The target is a glyoxalase/bleomycin resistance/dioxygenase family protein from Actinomycetes.

Target sequence: MVLYTDHLEESREFYTALGLPFVREQHGSGPVHYSTTLPDGMVIELYPATAKRPASSARLGFTVDGQTLTPPLASGRHVVKDPDGRMIELYAA

Starting minibinder sequence: QSVKTLTLFVKDEDGNERSLSLGEEGIRQLSPPFKVGSLELIRSEHYGLAVLEVVMNGEEFIFRSKNPKLIERIEKALIKLRDEN

All structures and binding effects here are computed predictions, untested by experiment.

## Mutant 1

Q: Binder E17 forms a salt bridge with target R59. Binder Y47 rests against target H27, F63 against target M1 and M42, and L70 against target D40, G41 and M42. What's the verdict on E17K, Y47Q, F63H and L70R?

A: Unfavourable, with far weaker predicted binding. K17 pairs with target E89 but sits near the like-charged R59. H63 and R70 both lose target M42, and binder R64 and S65 lose hydrogen bonds to the target backbone. Charge repulsion and poorer hydrophobic packing may both contribute.

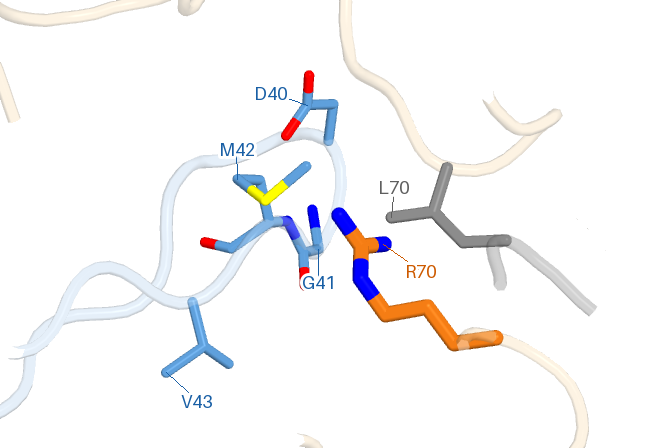
L70R near target D40, G41, M42 and V43, with the old side chain gray, the new one orange and target residues blue. These views use one predicted model apiece and draw its polar contacts as dashes; the text follows the consensus of the predictions, so the two can differ.

## Mutant 2

Q: Binder Q1, T7 and Y47 touch target P21, G61 and H27 respectively, while F9 lies against target R59, L60 and E89. If Q1H, T7E, F9L and Y47Q were the only differences from the running best, would binding remain the same?

A: No, it is predicted to decrease sharply. L9 and Q47 keep their partners and E7 reaches target Y91, but H1 leaves target P21. Elsewhere, binder R64 loses its bonds to target V43 and E45, so some of the damage may be indirect.

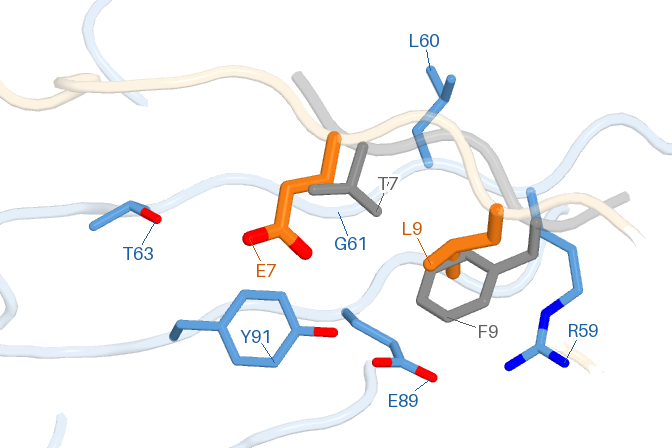
F9L and T7E beside target R59, L60, G61, E89 and Y91.

## Mutant 3

Q: Binder Y47 sits in a loop against target H27. How would you rate Y47W as a modification?

A: Harmful to predicted binding, most likely. W47 still touches target H27, and binder E24 gains contact with target D40. These contacts don't explain the decline, though the larger ring may fit the loop less comfortably.

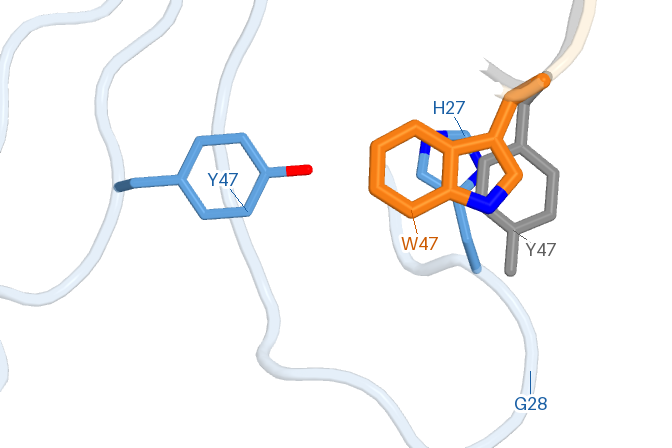
Binder Y47W with target H27, G28 and the target's own Y47.

## Mutant 4

Q: Binder L6 touches target M1 and F62, and F9 touches target R59, L60 and E89. Binder I62 and R64 both meet target V2, with R64 also bridging to target E45. What's your best estimate: do L6F, F9H, I62W and R64L strengthen, weaken or preserve binding?

A: They weaken it, by this estimate. H9 adds a hydrogen bond to target E89 and W62 a backbone bond to target M1. L64 lies against target E45 but cannot pair with its charge, one plausible cost among these substitutions.

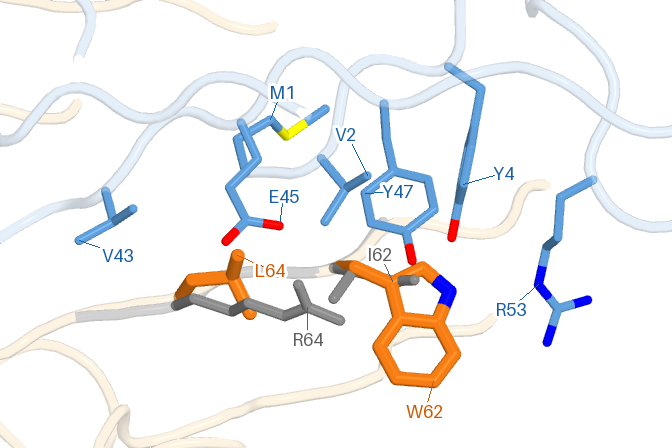
R64L and I62W near target M1, V2, V43 and E45.

## Mutant 5

Q: Binder Q1 touches target P21, F9 and E17 both engage target R59, and E24 grazes target D40. What's the verdict on Q1M, F9Y, E17V and E24T?

A: Neutral. Predicted binding is about unchanged, so the start remains the running best. The new methionine reaches target L38 and P39, Y9 hydrogen-bonds to target E89 and Y91, and T24 settles against target D40. V17 gives up the salt bridge, so gains and losses may cancel.

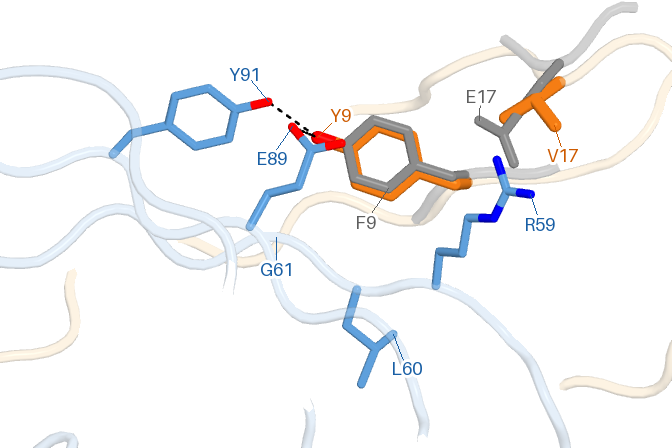
F9Y and E17V beside target R59, E89 and Y91.

## Mutant 6

Q: Binder Q1 lies at the tip of the chain, against target P21. If Q1L were the only difference from the running best, would binding remain the same?

A: Yes, it is expected to stay about the same. L1 adds contact with target P39, but a chain end is often mobile, which may make extra packing there worth little. The substitution is not kept.

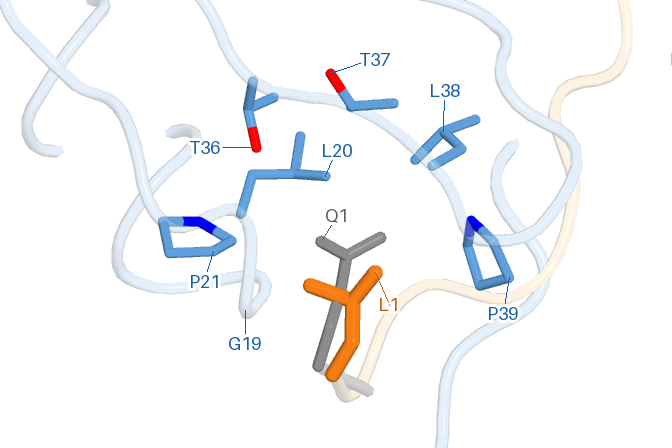
Q1L near target P21, L38 and P39.

## Mutant 7

Q: Binder I62 and R64 share a strand that makes backbone hydrogen bonds to target V2 and V43, and R64 pairs with target E45. How would you rate I62L with R64F?

A: Very harmful, the prediction says. The backbone bonds survive and F64 lies against target V2 and V43, but the salt bridge is gone. As in mutant 4, a hydrophobic residue seems a poor replacement for arginine beside target E45, although both mutants also change position 62.

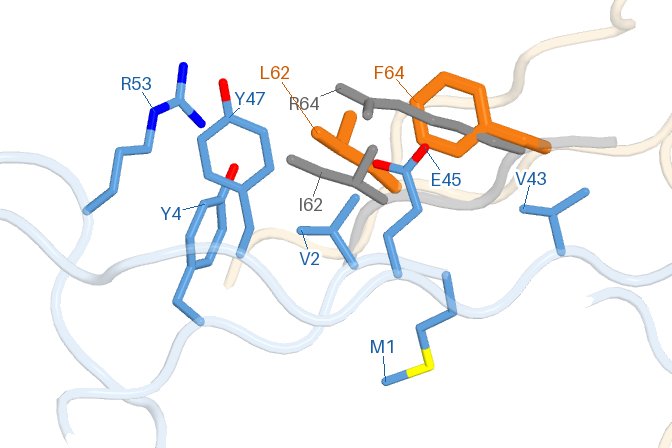
R64F and I62L beside target V2, V43 and E45.

## Mutant 8

Q: Binder E17 pairs with target R59, while E25, on another strand, has no lasting target contact. Would you estimate that E17Q and E25G strengthen, weaken or preserve binding?

A: They strengthen it, by this estimate, and both enter the running best. Q17 only brushes target R59 and G25 makes no steady contact, so the interface offers no clear explanation. Reduced negative charge or glycine's backbone freedom might help.

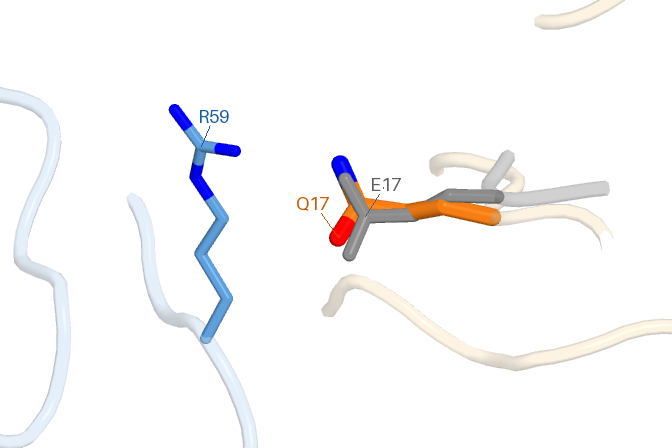
E17Q beside target R59.

## Mutant 9

Q: Binder T7, on the first strand, rests on target G61 and shares a backbone hydrogen bond with it. What's the verdict on T7I?

A: Neutral. Modelled binding hardly moves, and T7 stays. I7 keeps those contacts and extends to the ring of target Y91, while binder S2 loses a hydrogen bond to target L18. Isoleucine is probably tolerated because, like threonine, it is beta-branched and suits a strand.

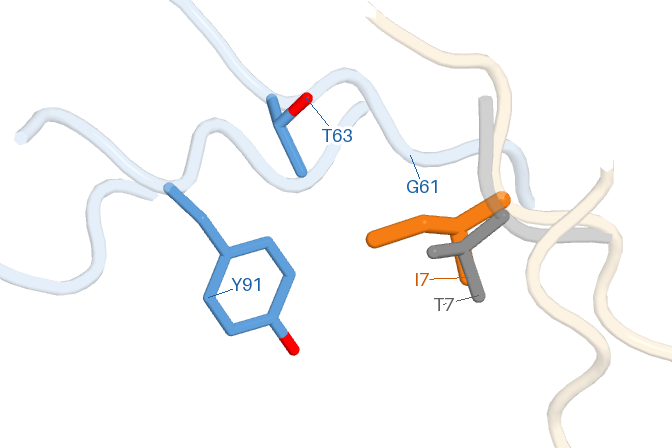
T7I with target G61, T63 and Y91.

## Mutant 10

Q: Binder S2 hydrogen-bonds to the backbone of target L18 and D65, and binder Y47 touches target H27. If S2M and Y47N were the only differences from the running best, would binding remain the same?

A: No, it is predicted to decrease. The methionine loses both bonds and only skims the nearby surface. N47 still meets target H27, but binder H46 loses its hydrogen bond to target Y47. Either substitution could be responsible.

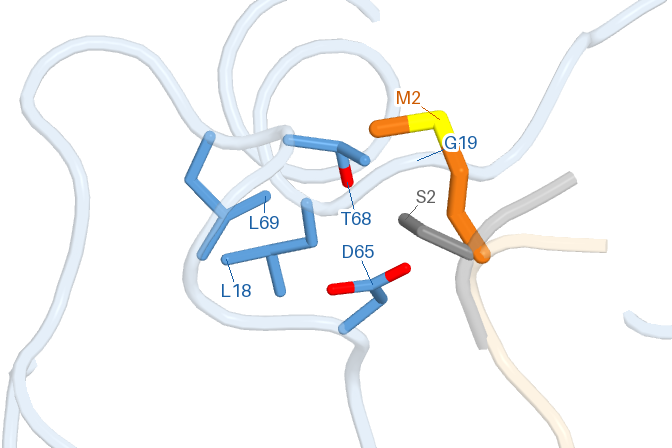
S2M near target L18, G19, D65 and T68.

## Mutant 11

Q: Binder T5 hydrogen-bonds to target T63 through both backbone and side chain. How would you rate T5Q?

A: Neutral for predicted binding, most likely, so the running best stands. Q5 loses the side-chain bond but keeps the backbone one, suggesting that strand pairing matters more here than the threonine hydroxyl.

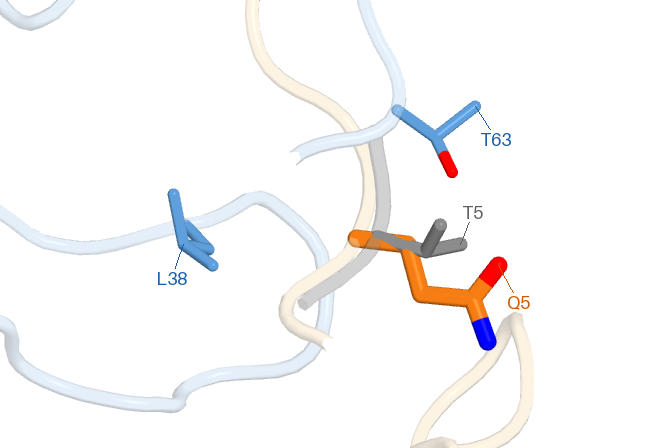
T5Q beside target L38 and T63.

## Mutant 12

Q: Binder R18 sits on the second strand without a consistent target partner. What's your best estimate: does R18A strengthen, weaken or preserve binding?

A: It strengthens binding, by this estimate, and joins the running best. A18 has no partner either, but binder Q17 now hydrogen-bonds to target R59, L6 reaches target I44, and T5 adds a bond to target T63. A few other contacts disappear. The effect looks indirect, perhaps from removing a positive charge on the strand that approaches target R59.

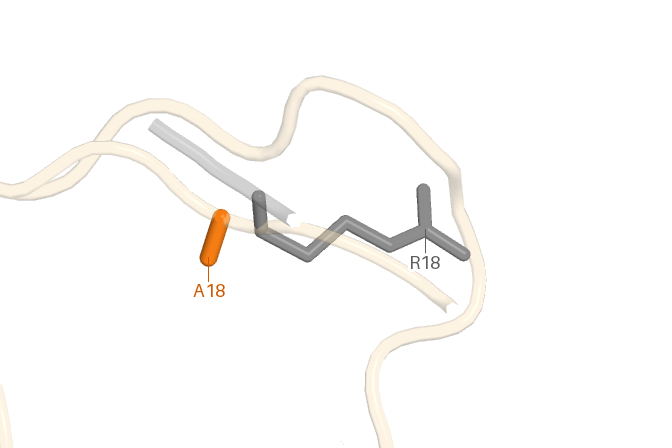
R18A, with no target residue close enough to be drawn.

## Mutant 13

Q: Binder Q17 hydrogen-bonds to target R59, and H46 leans on target H27. What's the verdict on Q17E and H46Y?

A: Neutral. Computed binding is about the same, and neither is adopted. E17 restores the salt bridge, and Y46 adds a hydrogen bond to target Y47. Such polar pairings compete with water, which may limit their net value.

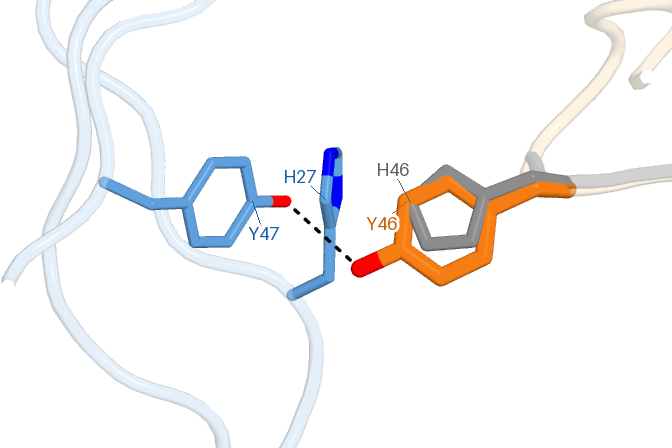
H46Y beside target H27 and Y47.

## Mutant 14

Q: Binder T5, T7 and Q17 bond to target T63, G61 and R59 respectively, while E24 has no steady partner. If T5Q, T7I, Q17E and E24T were the only differences from the running best, would binding remain the same?

A: No, it is predicted to increase, and all four are carried forward. Q5 keeps the backbone pairing, I7 reaches target Y91 and E17 bridges to target R59. T24 remains unengaged, but binder L22 gains target M1, and K66 gains target T37 and G41. Each substitution has appeared in a neutral mutant, so the benefit may depend on their combination or on the changes already kept.

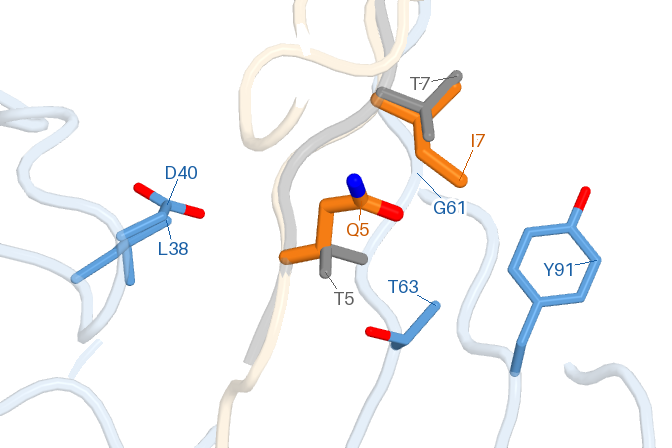
T5Q and T7I near target G61, T63 and Y91.

## Mutant 15

Q: Binder Q5 pairs with target T63, and I74, in the helix, just grazes target M42. How would you rate Q5S with I74A?

A: Harmful to modelled binding, most likely. S5 adds a hydrogen bond to target T63, but binder K66 loses target T37 and G41. Since position 5 accepts both threonine and glutamine, poorer helix packing from the small alanine is a reasonable suspect, though it is not tested alone.

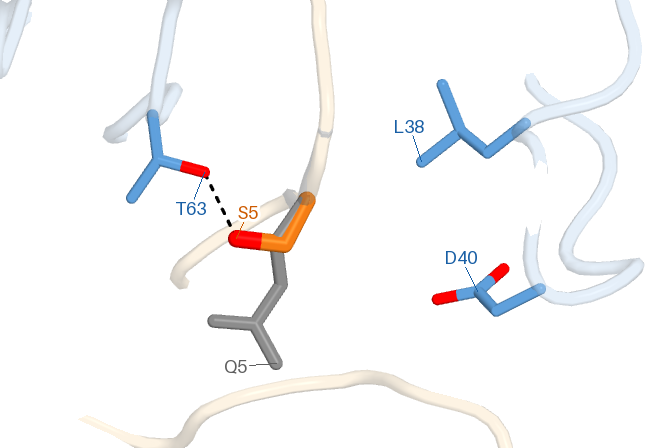
Q5S with target L38, D40 and T63.

## Mutant 16

Q: Binder F9 lies across target R59, L60 and E89. Would you estimate that F9E strengthens, weakens or preserves binding?

A: It weakens binding, by this estimate. E9 holds on to target R59, but loses the rest of the packing and brings a negative charge close to target E89. An uncharged ring probably suits this patch because it covers the surface without repelling either charged neighbour.

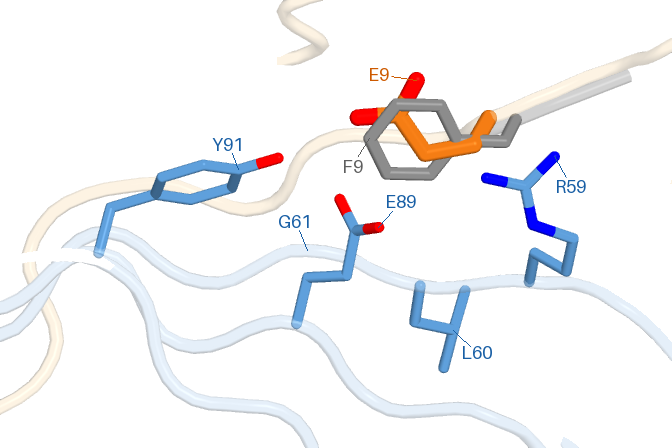
F9E beside target R59, L60 and E89.

## Mutant 17

Q: Binder E17 and E60 form salt bridges with target R59 and R53 respectively. Binder F61 brushes target M1 and A58, and F63 rests on target M1. What's the verdict on E17D, E60K, F61L and F63Y?

A: Unfavourable, with much weaker predicted binding. D17 keeps its bridge, L61 meets target M1 and Y63 adds target M42. However, K60 loses target R53, and binder L8 and L22 lose target M1. The charge reversal and disturbed hydrophobic packing are both plausible causes.

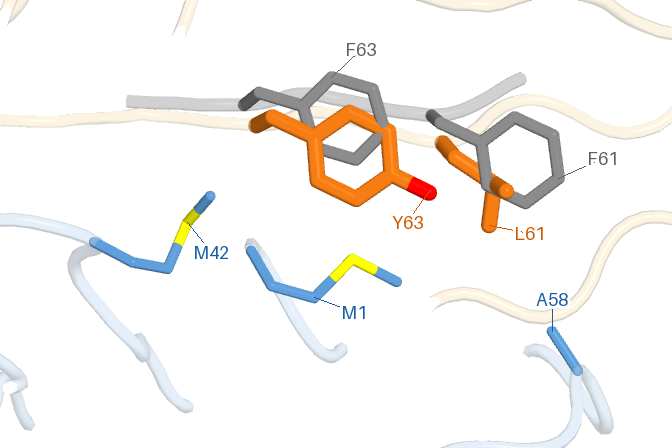
F63Y and F61L near target M1, M42 and A58.

## What the target wants

The overall best is mutant 14, predicted to bind far better than the start. It carries T5Q, T7I, R18A, E24T and E25G, with position 17 back at glutamate.

Final sequence: QSVKQLILFVKDEDGNEASLSLGTGGIRQLSPPFKVGSLELIRSEHYGLAVLEVVMNGEEFIFRSKNPKLIERIEKALIKLRDEN

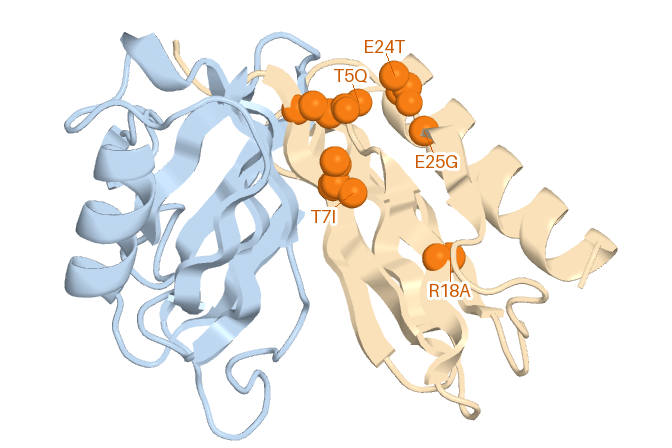
The final complex, with the target pale blue, the binder pale orange and side chains that differ from the start as orange spheres.

The predictions favour a binder anchored by two stretches of backbone hydrogen bonds. Binder S2, K4, Q5, I7 and F9 run along target residues 59 to 65, while binder I62, R64 and K66 pair with target V2, V43 and G41. Hydrophobic side chains fill in around them: binder L6, L8, L22 and F63 surround target M1, V3 meets target L20, L38 and F62, and L70 covers target M42.

The favoured designs keep an uncharged aromatic ring at binder position 9, arginine at 64 facing target E45, and glutamate at 60 facing target R53. They also retain serine at 2 and tyrosine at 47. The evidence for 2, 60 and 64 comes only from combined substitutions. Binder positions 1, 5 and 17 are more forgiving, 7 takes threonine or isoleucine, and 18 does better with alanine than arginine.

The predictions argue against placing like charges beside target R59, E89 or R53, putting polar residues into the packing around target M1 and M42, and enlarging binder Y47 to tryptophan. Extra contacts alone often leave predicted binding unchanged, while a substitution outside the interface can improve it.